Researcher: The target is alpha-ribazole phosphatase from Streptomyces, possibly just one domain of it, and the binder is a nanobody.

Target sequence: MTVRLTLVCAPAPAQRPVRFGVDAPLDERALRQTRALAGALPVNATLYAAPSRRCGQTAAALGWEAVVEEAALRDIDMGNWRGRTLAAVAAEDEAGLGIWMKDPDAAPHGGESVAQLYRRVASWLGALPPDAGQVLAVVEQAVARAAVVRALDAPLPSFWRVDVPPLSSVQLSGRAGRWNLRMGTVLAGRLRGHDGEGSASGGGQYL

Starting nanobody: QVQLVESGGGLVQPGRSLRLSCAASGYTGTMAYVAWYRQAPGKQRELVASILSGYGADYADSVKGRFTISRDNGKNTVYLQMNSLKPEDTAVYYCNVNLEPYWGQGTQVTVSS

What is the site like?

Modeller: The target offers a hydrophobic patch, including F20, L86, L97, W100, M101 and W160, with polar T85, K102 and R145 nearby. All structures and binding effects here come from computation, not measurement. Numbering runs sequentially along each chain rather than following an antibody scheme.

Researcher: What happens with T to S at position 30, Y to F at 33 and S to P at 53?

Modeller: In CDR1, T30 contacts the target's W160 and R161, and Y33 its L86, L97 and M101. In CDR2, S53's backbone hydrogen-bonds to target R145. Predicted affinity falls sharply. F33 keeps its partners, but S30 loses W160 and P53 loses the hydrogen bond. Proline may distort the loop, though no substitution is isolated.

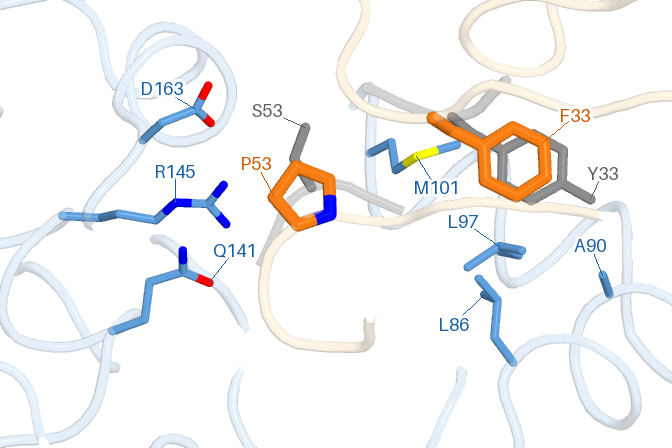
Y to F at 33 and S to P at 53 near target L86, M101 and R145, with old side chains gray, new ones orange and target residues blue. Dashes in these pictures mark polar contacts in a single prediction; the description keeps to bonds found in a majority of the models.

Researcher: And S to W at position 50 with S to Y at 53?

Modeller: S50 only grazes target L86, while S53 has that bond to R145. There is a large fall in predicted affinity, and no reliable binding pose emerges. Two large rings may overcrowd CDR2.

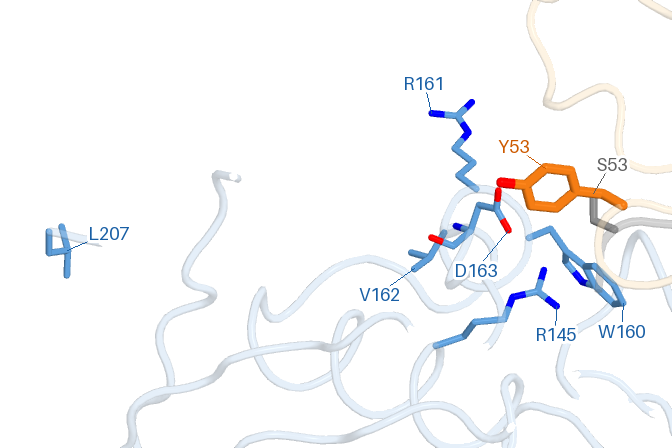
S to Y at 53, with target R145, W160 and D163.

Researcher: What about Y to T at position 33, L to W at 52 and E to W at 100?

Modeller: Y33 and L52 share the target's L86 and M101, and L52 also reaches F20 and W160. In CDR3, E100 forms a salt bridge with target K102. Predicted affinity falls steeply, leaving the pose uncertain. Lost packing, crowding or the missing charge could each contribute.

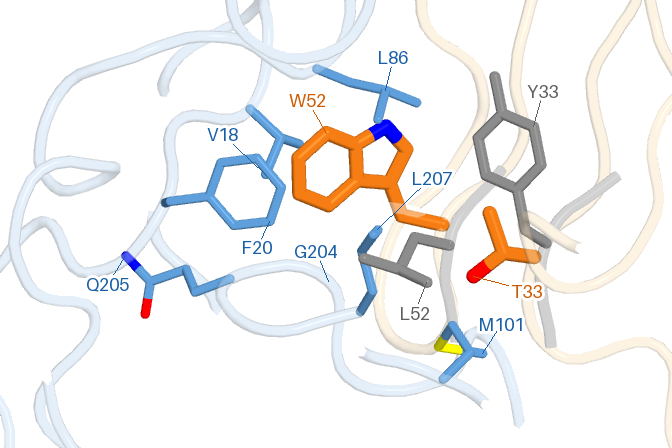
L to W at 52 and Y to T at 33, with target F20, L86 and M101.

Researcher: What does Y to W at position 55 do?

Modeller: Y55, in CDR2, rests against the target's F20 and W100. Predicted affinity rises, making this the working design. W55 keeps both partners and adds A142, F159 and W160. The larger ring probably fills this aromatic pocket better, outweighing the loss of S53's backbone bond to R145.

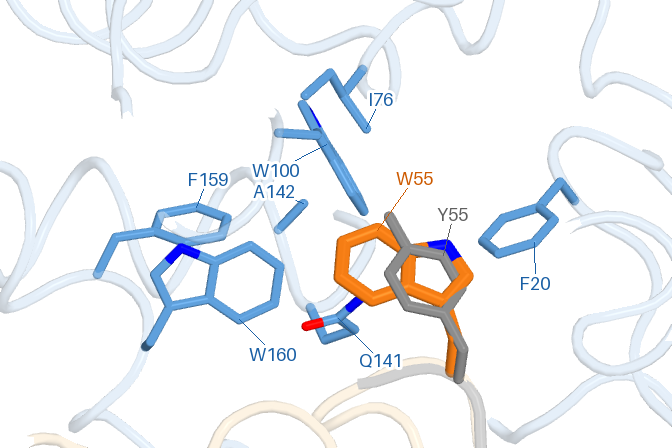
Y to W at 55, with target F20, W100, F159 and W160.

Researcher: And D to N at position 58?

Modeller: D58, in CDR2, lies against the target's P17 and A87 and hydrogen-bonds to T85 and the A87 backbone. Predicted affinity falls. N58 retains only packing with A87. Its amide may sit poorly among groups that donate hydrogen bonds to a carboxylate.

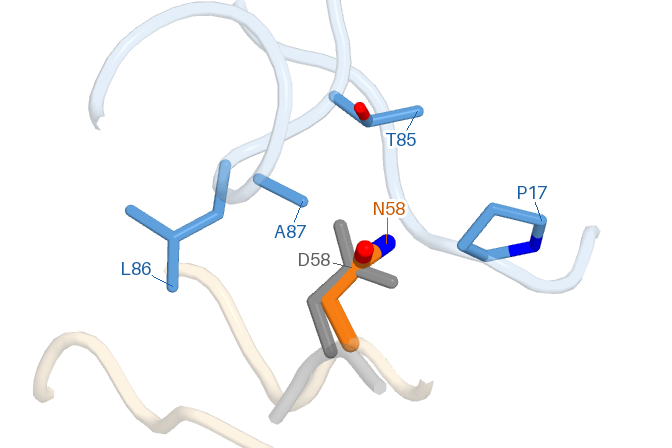
D to N at 58, with target P17, T85 and A87.

Researcher: How about G to Q at position 54 with A to V at 57?

Modeller: Both are in CDR2, where G54's backbone hydrogen-bonds to target Q141 and A57 just brushes target P17. Predicted affinity falls a long way, with no dependable pose. The loop may need glycine's flexibility or lack room for either larger side chain.

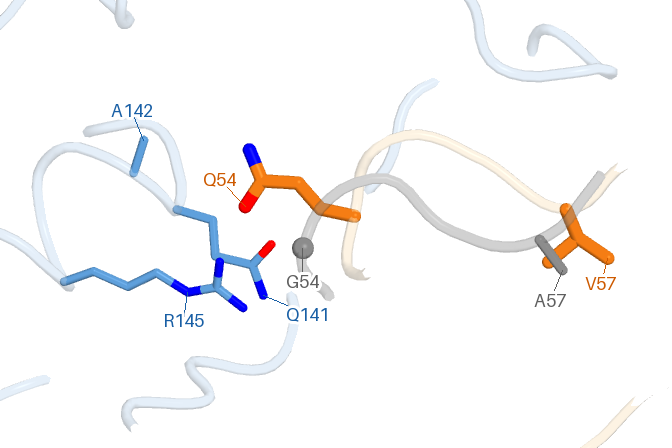
G to Q at 54 and A to V at 57, with target Q141, A142 and R145.

Researcher: Take S to T at position 50 with L to P at 52.

Modeller: S50 is at the edge of target L86, and L52 nestles among F20, L86, M101 and W160. The fall in predicted affinity is large, and the nanobody's placement is unclear. Proline could sacrifice leucine's reach and bend the strand, although T50 may contribute.

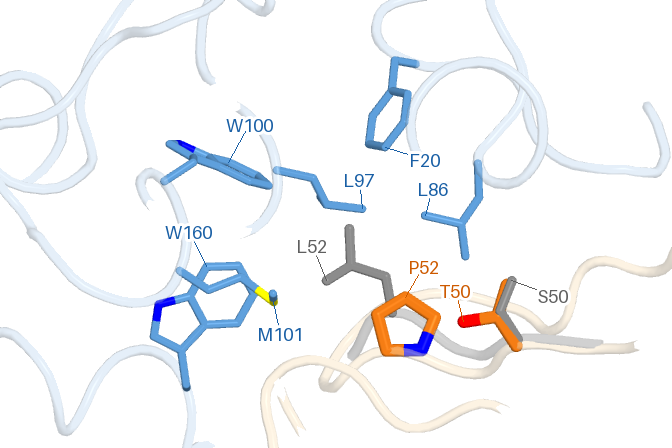
L to P at 52 and S to T at 50, overlaid on the earlier design's pose near target F20, L86 and M101.

Researcher: And L to W at position 52 with G to N at 54?

Modeller: L52 occupies that hydrophobic cluster, and G54 bonds to target Q141. Predicted affinity falls heavily, again without a trustworthy pose. Both positions gain bulk where space may be tight, but their effects cannot be separated.

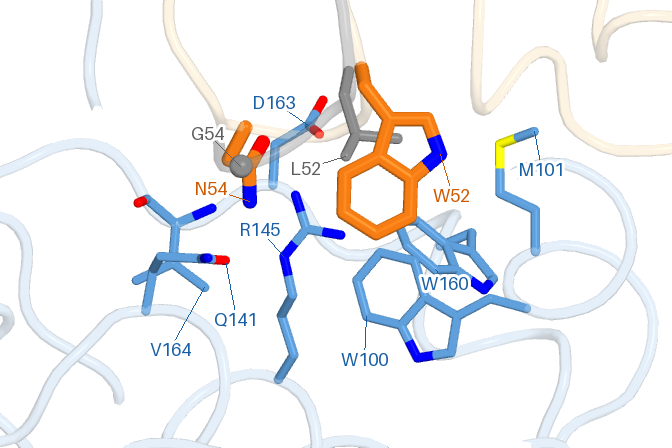
L to W at 52 and G to N at 54, overlaid on the earlier design's pose near target M101, Q141 and W160.

Researcher: What about D to G at position 58?

Modeller: D58 has its hydrogen bonds to the target's T85 and A87. Predicted affinity holds about level, so D stays. G58 makes little contact, but framework Y37 gains a hydrogen bond to target E94, and L47 meets target A90. These may compensate. Since glycine is tolerated, lost bonds alone cannot explain the asparagine result.

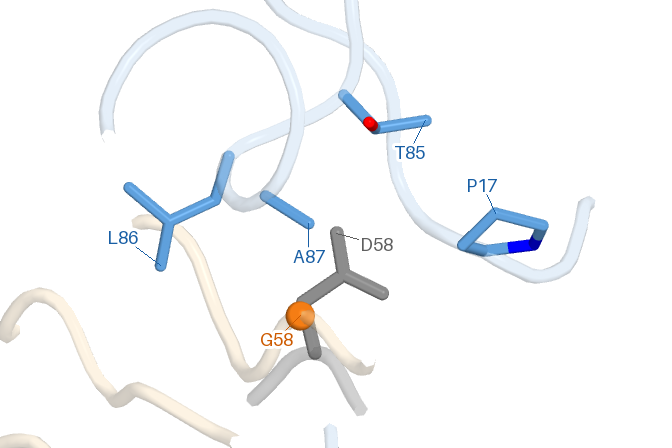
D to G at 58, with target T85, L86 and A87.

Researcher: How does T to V at position 30 with I to W at 51 fare?

Modeller: T30 contacts the target's W160 and R161, while I51, in CDR2, scarcely reaches L86. Predicted affinity rises, and both substitutions enter the working design. V30 packs against R161, and W51 only skims L86 and Q205. S50 now packs against L86, and D58 bonds to its backbone, though W55 loses F159. CDR2 may settle differently, but the contacts give no clear explanation.

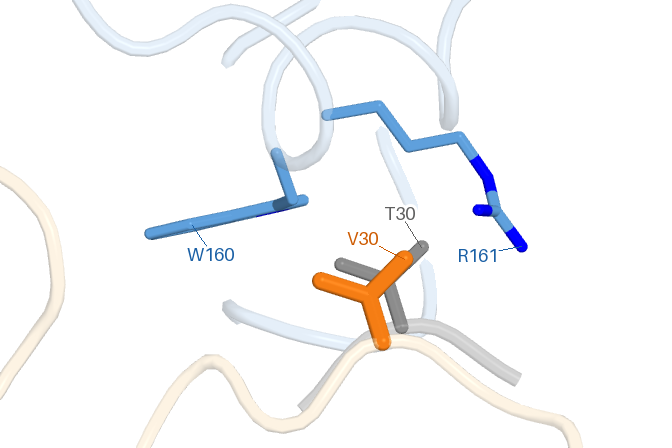
T to V at 30, with target W160 and R161.

Researcher: And Y to F at position 33, S to P at 50 and E to D at 100?

Modeller: Y33 touches the target's L86, L97 and M101, S50 touches L86, and E100 pairs with K102. Up goes the predicted affinity, and all three are carried forward. F33 trades L86 for A90, P50 covers L86 and A87, and D100 keeps the salt bridge. The nanobody's N98 gains a backbone hydrogen bond to K102, while its R71 loses a salt bridge to target D163. Closer nonpolar packing may help, but this design cannot apportion the credit.

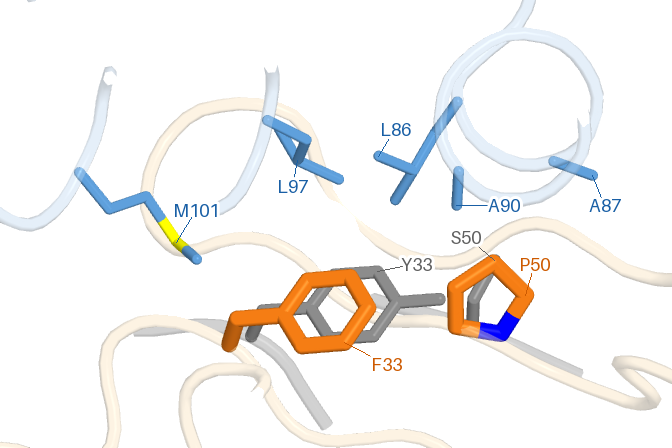
Y to F at 33 and S to P at 50, with target L86, A87 and A90.

Researcher: What comes of N to I at position 98?

Modeller: N98, in CDR3, makes that backbone bond to target K102. Predicted affinity falls, and I98 has no persistent target contact. Because the bond came from the backbone, the branched side chain may act by reshaping the loop.

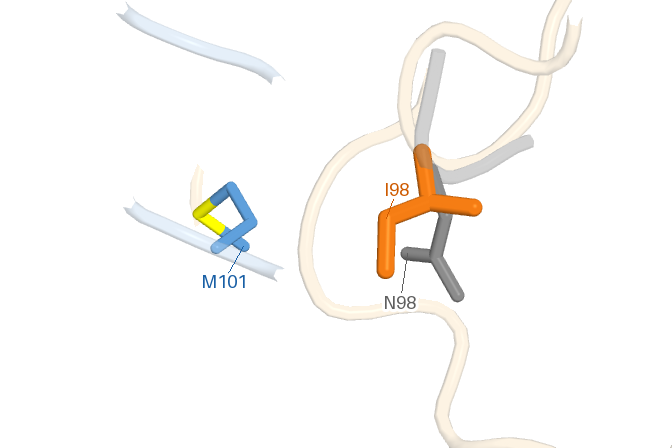
N to I at 98, with target M101.

Researcher: And D to E at position 100?

Modeller: D100 forms the salt bridge with target K102. There is no real change in predicted affinity, so the working design keeps D. E100 hardly reaches K102, and N98's bond disappears too. Neither contact seems decisive, so the lost bond alone probably does not explain the isoleucine result.

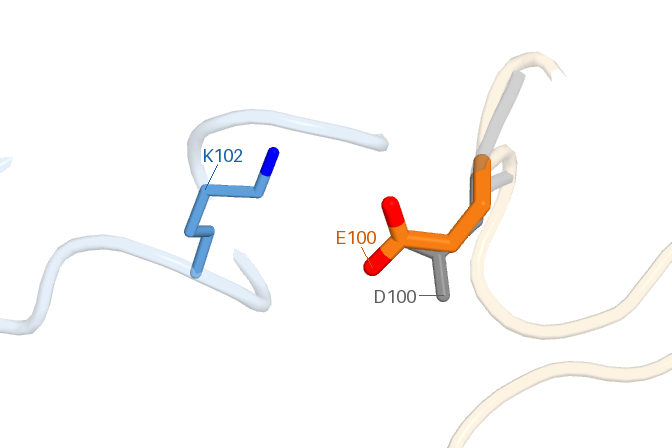
D to E at 100, with target K102.

Researcher: What about F to Y at position 33?

Modeller: F33 sits against the target's A90, L97 and M101. Predicted affinity stays much the same, and F remains. Y33 loses A90 but keeps the others, suggesting that the hydroxyl matters little. With both reversals neutral, P50 becomes the likeliest source of the trio's gain, though it is never tested alone.

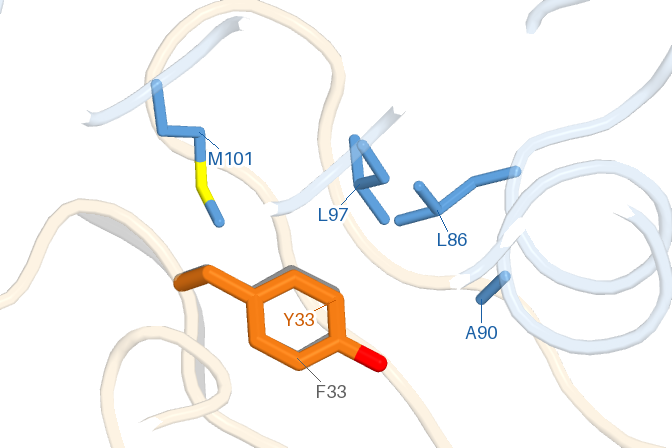
F to Y at 33, with target A90, L97 and M101.

Researcher: And A to Y at position 32, W to E at 51 and W to M at 55?

Modeller: A32, in CDR1, touches target W160, W51 grazes L86, and W55 contacts F20, W100 and W160. Predicted affinity falls substantially. Y32 adds R161 and E51 stays peripheral, while M55 shifts to V18, R19, F20 and L86. Hydrogen bonds from S53 to R145 and N98 to K102 vanish. Leaving the two target tryptophans plausibly hurts, though the other substitutions may share the blame.

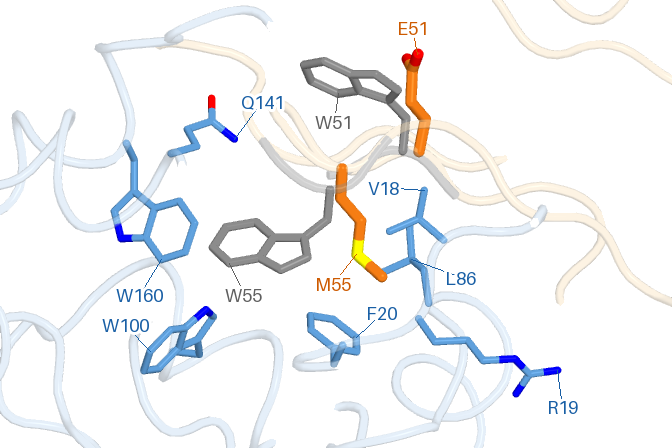
W to M at 55 and W to E at 51, with target F20, L86, W100 and W160.

Researcher: Which design comes out best?

Modeller: The one carrying V30, F33, P50, W51, W55 and D100. Its predicted affinity is far above the start's, and its interface is modelled with confidence.

Final nanobody: QVQLVESGGGLVQPGRSLRLSCAASGYTGVMAFVAWYRQAPGKQRELVAPWLSGWGADYADSVKGRFTISRDNGKNTVYLQMNSLKPEDTAVYYCNVNLDPYWGQGTQVTVSS

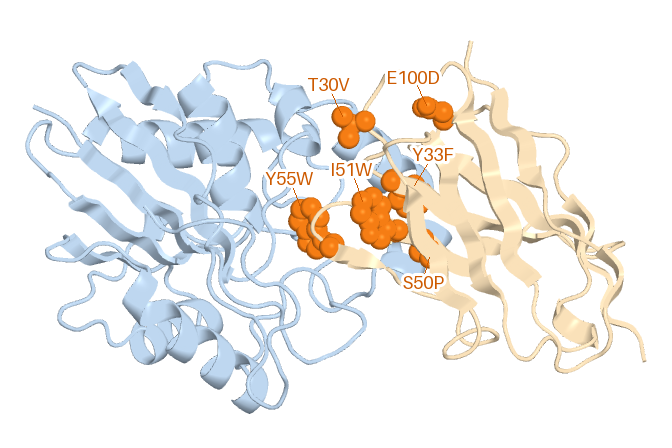
The final complex, with the target pale blue, the nanobody pale orange and side chains that differ from the start as orange spheres.

Researcher: So what does this target want from a binder?

Modeller: The predictions favor nonpolar coverage of its hydrophobic patch, chiefly by CDR2. That means W55 against target F20, W100 and W160, L52 in the neighboring cluster, and probably P50 over L86 and A87. Either F or Y at 33 joins the nanobody's L99 against target L97 and M101. V30 and W51 are supported only as a pair.

At the polar rim, the predictions favor keeping S53 and G54 by target R145 and Q141. They accept D or G at 58 and either acid at 100, but disfavor N at 58 and I at 98. Extra bulk or proline at 52 to 54 looks best avoided, although that evidence comes entirely from combined substitutions.